# Side-chain changes in a minibinder against a SAMD3-like protein

A target phenylalanine, set in a helix and met by two phenylalanines of the binder, marks the site studied here on the sterile alpha motif domain-containing protein 3-like of Clupeocephala. The surface around it is largely helical and hydrophobic, with scattered charged residues. All structures and effects on binding come from computational prediction, not measurement.

The target sequence is: MRTTGKYFWRVLDQNENEDPDPDPDFHGLFGVLQSALRDVQVEMQCRYCKFSAQHQDNLDSHTRGLLKMYRAKANQGKGREMEALLENLDCQTTNLTAHRRCTVLRGLPLYMREEPSISKTLLDTEALEDHTKNVKIGIFEVVKGSAEPSRSHTSVVNVAVVLEEEVVMANLPDYTNAFILLFGLLYALNIEYTKDLKYTFEVVQKVFLHLGNECTARVQSLKNKLSHI

The starting design, a minibinder of 91 residues, is: MSLPEEFDARMEKLVERVRSLAKELAENKGDPEKAASIISDIQNTLREMAAESSRALSLAENNFEDFFKVEFLQYKHFGLVHNLLKEAAKQ

A model of the two together, with the target as the first chain:
Amino acid sequence: MRTTGKYFWRVLDQNENEDPDPDPDFHGLFGVLQSALRDVQVEMQCRYCKFSAQHQDNLDSHTRGLLKMYRAKANQGKGREMEALLENLDCQTTNLTAHRRCTVLRGLPLYMREEPSISKTLLDTEALEDHTKNVKIGIFEVVKGSAEPSRSHTSVVNVAVVLEEEVVMANLPDYTNAFILLFGLLYALNIEYTKDLKYTFEVVQKVFLHLGNECTARVQSLKNKLSHI
Amino acid sequence: MSLPEEFDARMEKLVERVRSLAKELAENKGDPEKAASIISDIQNTLREMAAESSRALSLAENNFEDFFKVEFLQYKHFGLVHNLLKEAAKQ
């Protein structure tokens, strides 16, 4: 039986204007509530950054080996999606460490022969809540969508985590942070990994973070290959 | 009792205090001085909730599992209080 309720998954600061102002007796109370939530979120941002940086360091220790394995796989014919992902990485000229991290995480389902379908791109004019129905696990990337002039609508302005049809985190800086935090929630809340990404999440758990016991044969094969690079 | 369980229990007490105070506020809308006092008590309780959250996040600082459990629980309890105050404001 699930103990999580939908009433607290929403990011309260992001919805401060959802209701009209209440009667005057309560107006100041919502202001204090928002201030208290802001203070907690500032504290959480500091601790979130620490945990995220620590896990990004763990990811970085494998990044070179994984990218080498991805490039070898792309050359062997199961590779149009992987090849496109690597070409996108190769076009980057700034923020290379961040782009490598993101590429490793986006490529992992492709390498493990899994469905990489937890990610959805939305325009900044769309309400996230309109897209959460039937989403058990998801990462929503919000882009600036002003189409005119036409070439610059690829800027990600917000990344959100969706769990059990609710937005549970938002205003995340990139896919890498969202993915790390999504995994943290799944693991800490003991939520079963979806079939579509079970090996991908096992790699994160057992290879990147060293959590848990023996690997499946597929993940052990990847781990062995990484140790010989 | 684990840190997330202790935190959950402390926050439950504070949420129940807000529930009681919000009911008392609705019963005393016609008394401006009593209403102001109740509002101040609610504000202090919300600040206590923030302080408890900060304490628990600090104690969970180096424990991956506790950190995310505490984060989840603080969103749970602040969401409950938000809904309590929203419903009270409609009355």
């Amino acid at each position: 039986m699930r103990t999580t309720g939908k009433y607290f998954w929403r990011v309260l600061d992001q919805n401060e204007n959802e209701d009209p102002d209440p009667d005057p007796d309560f107006h100041g109370l919502f202001g204090v509530l928002q201030s208290a939530l802001r203070d907690v979120q500032v504290e959480m941002q500091c601790r979130y950054c620490k945990f995220s940086a620590q896990h990004q360091d763990n990811l970085d220790s494998h990044t070179r080996g994984l990218l080498k394995m991805y490039r070898a796989k792309a050359n062997q014919g199961k590779g149009r999606e992987m090849e496109a992902l690597l070409e996108n990485l190769d076009c980057q000229t700034t923020n290379l460490t961040a782009h490598r991290r993101c590429t490793v995480l986006r490529g992992l389902p492709l390498y493990m022969r899994e469905e990489p379908s937890i990610s959805k791109t939305l325009l900044d004019t769309e309400a996230l809540e309109d897209h959460t129905k039937n989403v058990k696990i998801g990462i929503f990337e919000v882009v600036k969508g002003s189409a005119e002039p036409s070439r610059s609508h690829t800027s990600v302005v917000n990344v959100a985590v969706v769990l059990e049809e609710e937005v549970v985190m938002a205003n995340l800086p990139d896919y890498t942070n969202a993915f790390i935090l999504l995994f943290g929630l799944l693991y800490a809340l003991n939520i079963e990994y979806t079939k579509d990404l079970k090996y991908t999440f096992e790699v994160v758990q057992k290879v990147f973070l060293h959590l848990g016991n023996e690997c499946t044969a597929r993940v052990q094969s990847l781990k062995n290959k990484l140790s010989h690079i | 009792m684990s840190l997330p369980e202790e935190f959950d229990a402390r926050m439950e007490k504070l949420v129940e205090r807000v529930r009681s105070l919000a009911k008392e506020l609705a019963e005393n809308k016609g008394d401006p001085e009593k209403a102001a006092s109740i509002i101040s008590d609610i504000q202090n309780t919300l600040r206590e909730m923030a302080a408890e959250s900060s304490r628990a996040l600090s104690l969970a600082e180096n424990n991956f599992e506790d950190f995310f459990k505490v984060e989840f629980l603080q969103y749970k309890h602040f969401g409950l209080v938000h809904n309590l105050l929203k419903e009270a404001a409609k009355q």

The binder has three helices and meets the target chiefly through the second and third. Each round alters the best design so far, and its changes are carried forward only if predicted binding improves.

1. One would expect the variant with Glu61, Phe68 and Phe72 all changed to Leu to bind more weakly than the starting design. Glu61, in helix 2, forms salt bridges with target Arg47 and Lys50. In helix 3, Phe68 covers target Leu181, Gly184 and Leu185, while Phe72 meets target Phe8 and Leu189. Lost charge and lost aromatic surface may both matter, but the variant cannot be placed reliably.

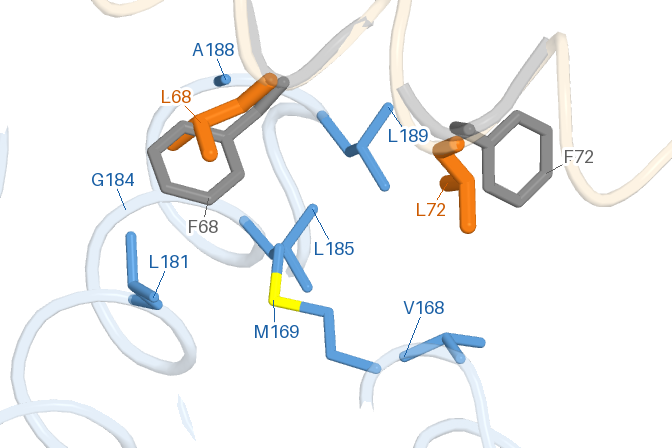
Phe68 to Leu and Phe72 to Leu, with old side chains gray, new ones orange, and target residues including Leu181, Leu185 and Leu189 blue. Throughout, dashed lines are the polar contacts of just the one model drawn; the description keeps to bonds found in a majority of the models.

2. The binder is changed by Leu46 to Ile, and what follows is a predicted enhancement of binding. Both isomers rest against target Val32 and Leu33 from helix 2. Elsewhere, binder Leu85 gains target Leu29, and binder Lys29 loses its salt bridge to target Asp23. Isoleucine's branching may fit better, although the contacts do not establish this. The change is carried forward.

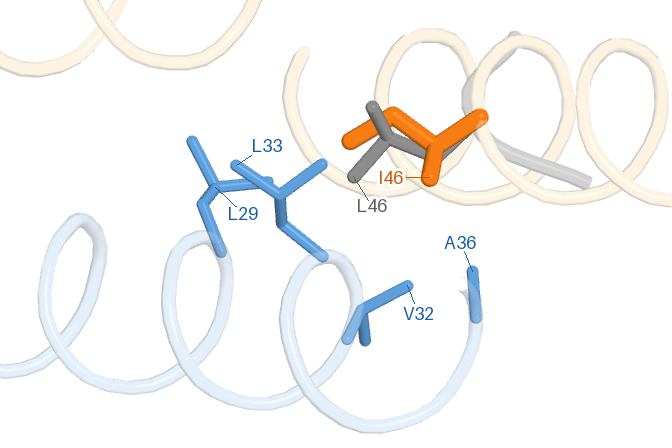
Leu46 to Ile, beside target Leu29, Val32, Leu33 and Ala36.

3. The likely effect of Ser54 to Lys is that binding gets neither appreciably stronger nor weaker. This helix 2 serine hydrogen-bonds to target Glu43, whereas lysine lies along that residue and forms a salt bridge with target Asp39. One polar interaction appears to replace another of similar worth, and Ser54 stays.

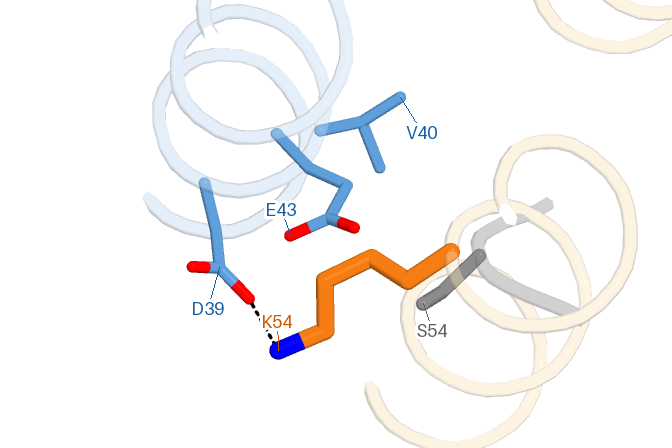
Ser54 to Lys, with target Asp39, Val40 and Glu43.

4. With Glu61 to Thr, Phe68 to Gln and Leu85 to Phe, one would expect weaker binding than in the best design so far. No dependable arrangement emerges. The changes remove the charge paired with target Arg47, put an amide where a ring met target Phe51, Leu181 and Leu185, and enlarge the helix 3 residue facing target Leu29 and Phe30. Any could contribute.

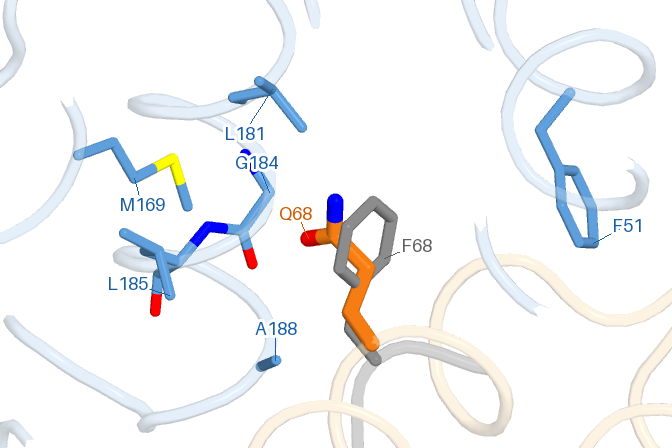
Phe68 to Gln, among target Phe51, Leu181, Gly184 and Leu185.

5. Changing Ala88 to Pro brings a predicted impairment of binding. The proline still touches target Phe26, but binder Ala89 loses that residue and binder Leu85 loses target Phe30. Because proline lacks the amide hydrogen needed for helical hydrogen bonding, it plausibly distorts the end of helix 3.

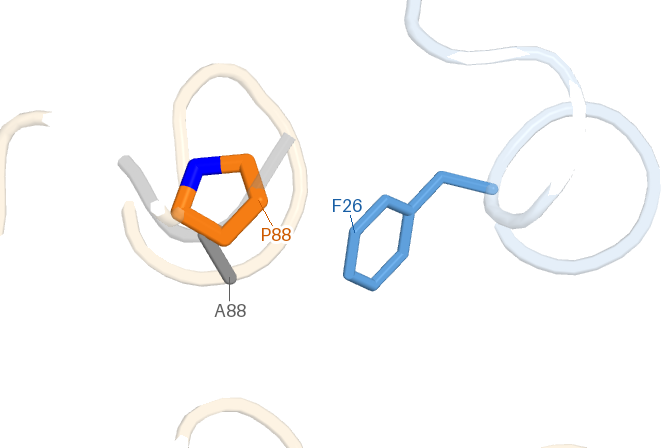
Ala88 to Pro, next to target Phe26.

6. The predicted effect of Gln43 to Val, Lys69 to Leu and Leu85 to Gln is that binding gets far weaker. Beforehand, Gln43 meets target Leu29 and Val32, Lys69 meets target Ala188, and Leu85 meets target Leu29 and Phe30. A polar amide at 85 seems ill suited to such nonpolar partners, but the variant's placement is uncertain and the causes cannot be separated.

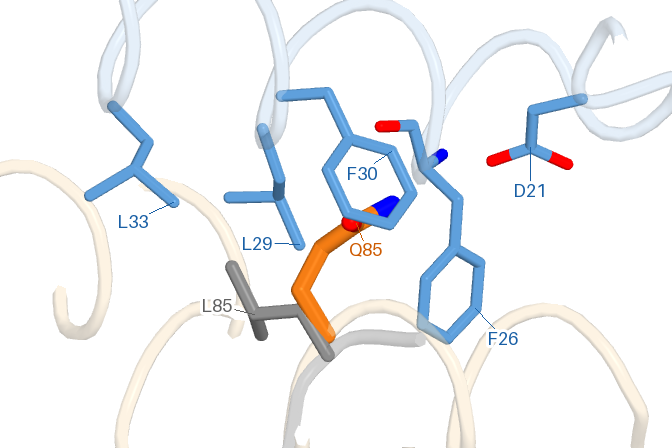
Leu85 to Gln, overlaid on the earlier design's pose, near target Phe26, Leu29, Phe30 and Leu33.

7. One would expect the Glu61 to His variant to bind about as tightly as the best design so far. Histidine gives up the salt bridge to target Arg47 and finds no lasting partner, while binder Asn62 gains a hydrogen bond to target Gln54. Either the bridge is worth little or the new bond compensates. Glu61 is retained.

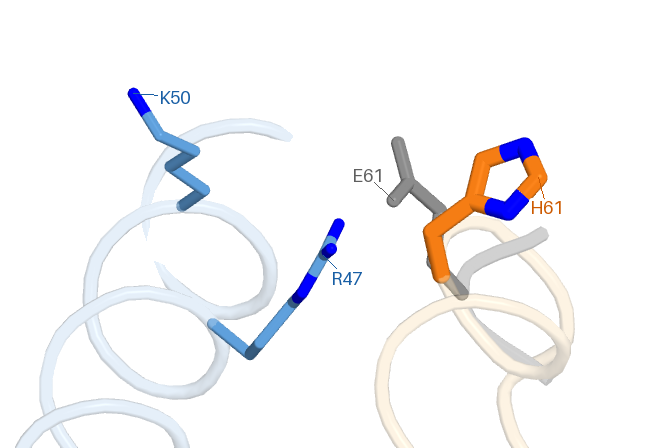
Glu61 to His, with target Arg47 and Lys50.

8. The binder is changed by Ile39 to Lys, with essentially no net effect on computed binding. This helix 2 position keeps target Leu29, presumably through lysine's methylene groups, but loses target Asp25. The salt bridge from binder Lys29 to target Asp23 returns, and binder Phe68 and His82 reach target Tyr48 and Val11 respectively, without evident benefit. Ile39 stays.

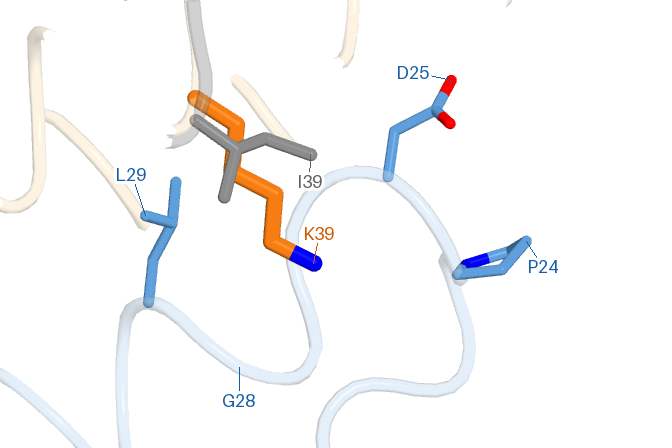
Ile39 to Lys, beside target Pro24, Asp25, Gly28 and Leu29.

9. The expected effect of Glu61 to Leu alone is that binding gets weaker. The salt bridge to target Arg47 disappears, and leucine only grazes target Lys50, Phe51 and Gln54. Since histidine loses the same bridge without penalty, the cost may lie in leaving a nonpolar group in polar surroundings with no compensating hydrogen bond.

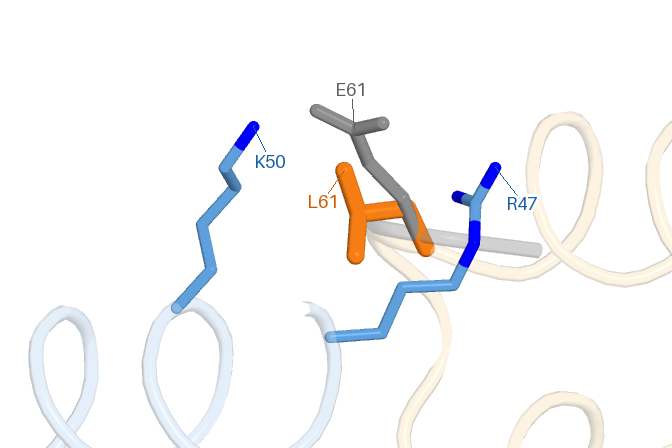
Glu61 to Leu, with target Arg47 and Lys50.

10. One would expect the Gln43 to Glu variant to hold the target roughly as tightly as before. The two side chains are alike in shape, and both lie against target Leu29 and Val32. The added charge finds no partner, which suggests that their shared carbon chain makes the contact. Gln43 remains in helix 2.

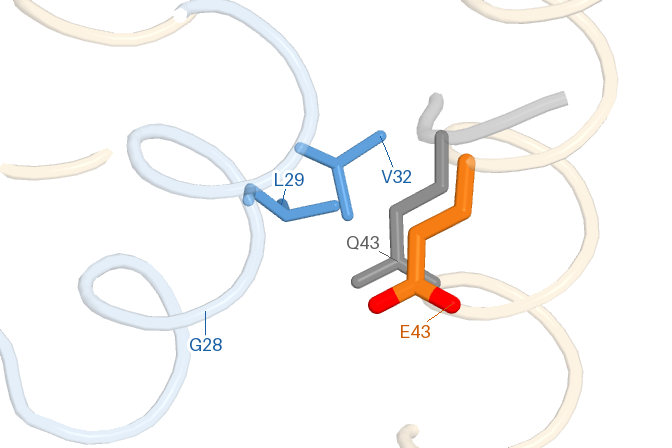
Gln43 to Glu, near target Gly28, Leu29 and Val32.

11. The binder is changed by Glu61 to Trp, His82 to Met and Leu85 to Val, and modelled binding is impaired. Besides removing the charge facing target Arg47, this alters two helix 3 residues that together cover target Leu29, Phe30 and Leu33. Valine is shorter and less favorable in a helix than leucine, but without a trustworthy complex its share is unknown.

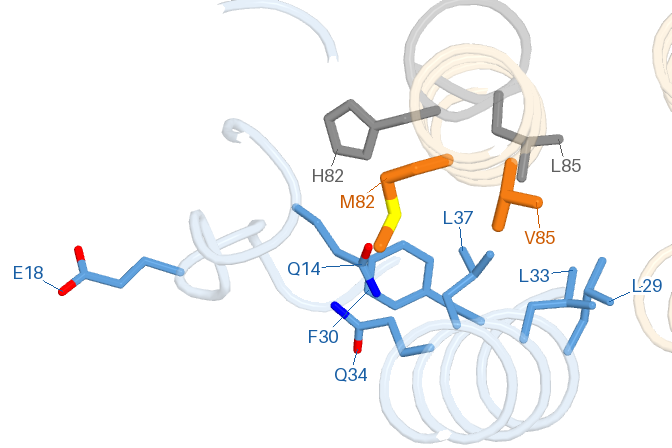
His82 to Met and Leu85 to Val, facing target Leu29, Phe30, Leu33 and Leu37.

12. With Val81 to Met, binding is predicted to get neither much stronger nor much weaker. Valine, in helix 3, only brushes target Leu33, whereas the longer methionine settles against it. The cost of ordering a flexible side chain may offset the closer contact, and Val81 is kept.

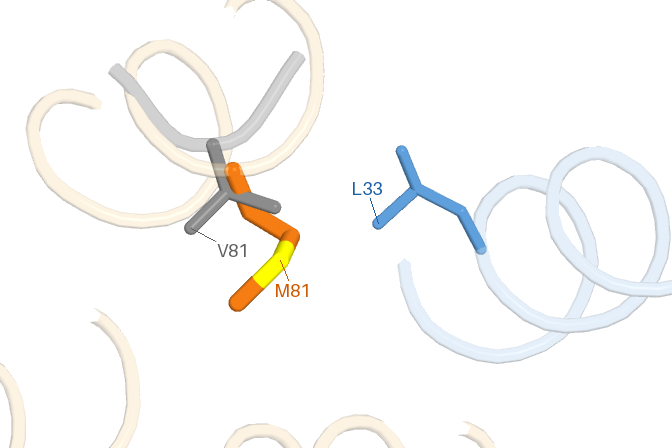
Val81 to Met, beside target Leu33.

13. One would expect the variant combining Glu71 to Ile, Leu80 to Ile and Asn83 to Glu, all in helix 3, to bind far more tightly than the best design so far. Glu71 lies against target Met44 and hydrogen-bonds to target Tyr48, while Ile71 lightly touches both, along with target Leu181 and Leu185. Position 80 has no stable partner before or after, and Glu83 newly grazes target Lys6. The binder also shifts: its Leu25, Lys29 and Ile39 gain target Phe30, Phe26 and Leu33 respectively, as its Ile39 leaves target Asp25 and its Ile42 and Gln43 leave target Leu29. Removing a carboxylate from nonpolar surroundings is a plausible explanation, but no change is tested alone. All three are carried forward.

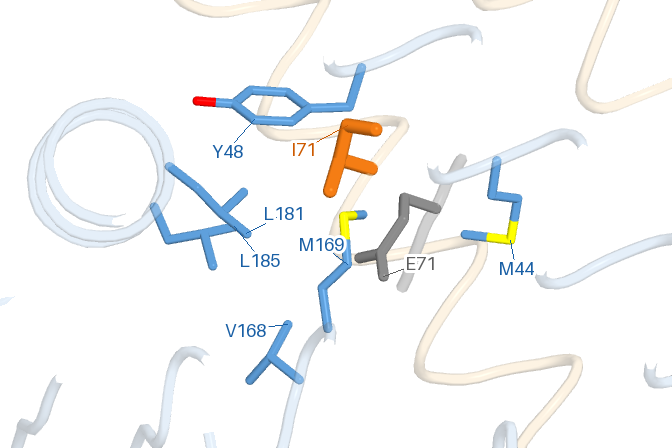
Glu71 to Ile, among target Met44, Tyr48, Leu181 and Leu185.

14. Changing Phe68 to Met has little net effect on predicted binding. Methionine loses target Tyr48 but keeps target Phe51, Leu181, Gly184 and Leu185, and among other adjustments binder Phe64 trades target Tyr187 for Ile180. A long hydrophobic side chain can apparently stand in for the ring, though Phe68 is retained.

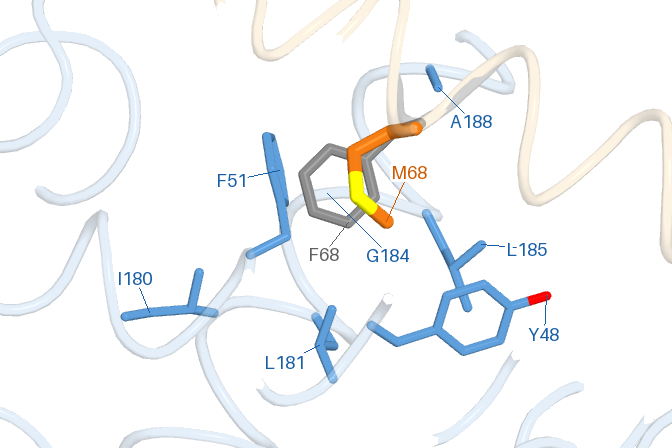
Phe68 to Met, with target Tyr48, Phe51, Leu181 and Leu185.

15. The expected effect of Ala50 to Arg, Leu57 to Lys and Gly79 to Gln is that binding gets much weaker. Ala50 and Gly79 sit just within reach of target Val40 and Phe8 respectively, and Leu57 leans on target Arg47. Crowding at the small positions, or repulsion between lysine and that arginine, could be responsible, but no reliable complex is available to show it.

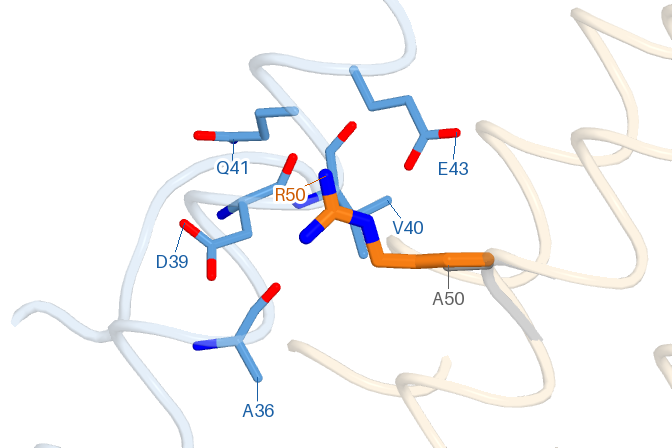
Ala50 to Arg, overlaid on the earlier design's pose, near target Ala36, Asp39, Val40 and Glu43.

16. With Ser54 to Lys, Leu57 to Ile and Phe72 to Ser, one would expect weaker binding. Position 54 exchanges hydrogen bonds to target Arg47 for a salt bridge to target Asp39, Ile57 adds target Met44, and Ser72 still touches target Leu189. The binder moves, reversing several contact changes of round 13. Loss of the ring at 72 is a reasonable suspect, yet Lys54 cannot be excused, since its neutral result comes from an earlier pose.

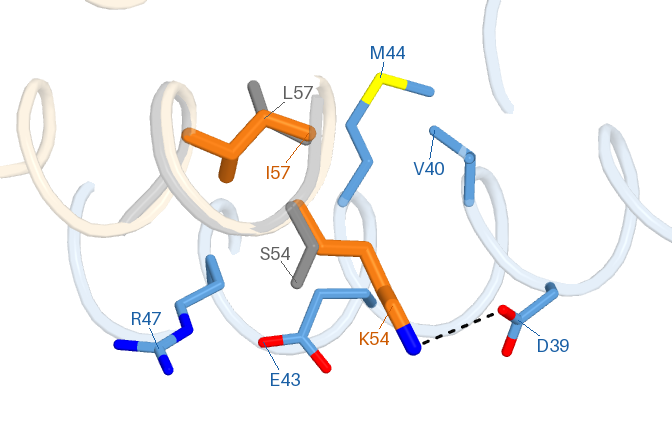
Ser54 to Lys and Leu57 to Ile, with the old binder overlaid on the new pose, beside target Asp39, Glu43, Met44 and Arg47.

17. The binder is changed by Phe64 to Tyr, Phe67 to Gly and Phe78 to Leu, and what follows is a large predicted impairment. Phe64 occupies a pocket that includes target Phe51, Phe183, Tyr187 and Leu209. Phe67 meets target Tyr48 and Phe51, and Phe78 meets target Trp9 and Val40. The variant's position is unresolved, but a buried hydroxyl, lost ring contacts and a glycine loosening helix 3 could each be costly.

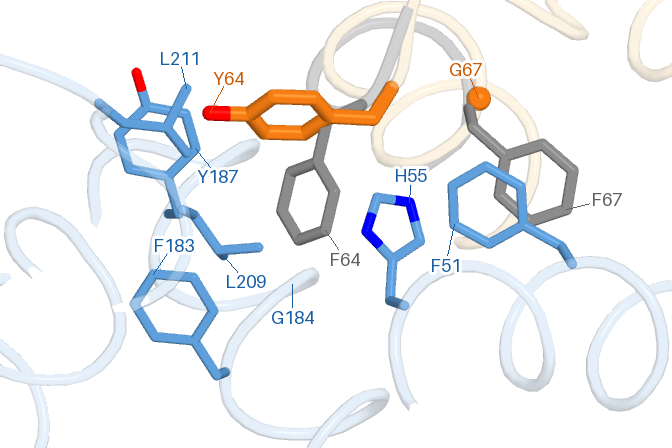
Phe64 to Tyr and Phe67 to Gly, overlaid on the earlier design's pose, with target Phe51, His55, Phe183 and Tyr187.

18. The computed effect of Ile42 to Glu, Leu57 to Glu and Glu83 to Gly is that binding gets far weaker. Ile42 contacts target Leu33, a poor partner for a carboxylate. Glu57 could in principle pair with target Arg47, but it replaces leucine's nonpolar contact there. Glycine removes a glancing contact with target Lys6 and may destabilize helix 3. With no credible placement, these remain inferences.

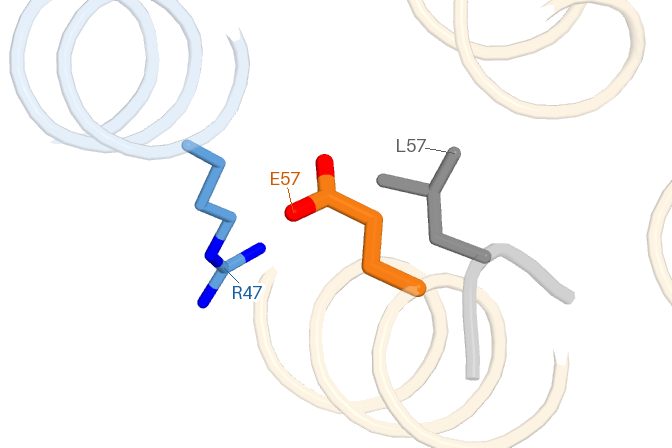
Leu57 to Glu, beside target Arg47.

The best design overall is that of round 13, which carries Leu46 to Ile, Glu71 to Ile, Leu80 to Ile and Asn83 to Glu. Its interface is modelled with confidence, and it is predicted to bind far more tightly than the starting design.

Its sequence is: MSLPEEFDARMEKLVERVRSLAKELAENKGDPEKAASIISDIQNTIREMAAESSRALSLAENNFEDFFKVIFLQYKHFGIVHELLKEAAKQ

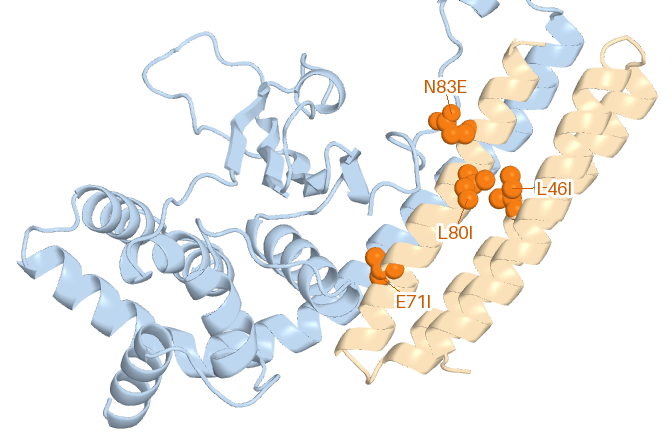
The final complex, with the target pale blue, the binder pale orange, and side chains that differ from the start as orange spheres.

For this target, the predictions favor a binder with large hydrophobic side chains along helix 3. Binder Phe64, Phe67 and Phe68 gather around target Phe51, with methionine an acceptable substitute at 68, and binder Phe72 and Phe78 extend the surface to target Leu189, Trp9 and Val40. Aliphatic residues at binder positions 25, 39, 42, 46 and 85 cover the target helix from Phe26 to Leu37, and isoleucine is preferred to leucine at 46. Binder Ile71, Ile80 and Glu83 are favored as a set. Hydrogen bonds complete the modelled interface, from binder Ser54 and Ser58 to target Arg47, from binder Tyr75 to target Glu166, and from binder His82 to the backbone of target Phe8.

The predictions disfavor proline at binder position 88 and leucine at 61, where glutamate or histidine serves better. On the less direct evidence of combined changes, they also disfavor stripping several rings from helix 3, placing polar or charged groups at 42, 57, 68 or 85, and enlarging the small residues at 50 and 79. An added salt bridge or closer contact does not by itself ensure better predicted binding, so the priority appears to be a continuous, well-fitted hydrophobic face.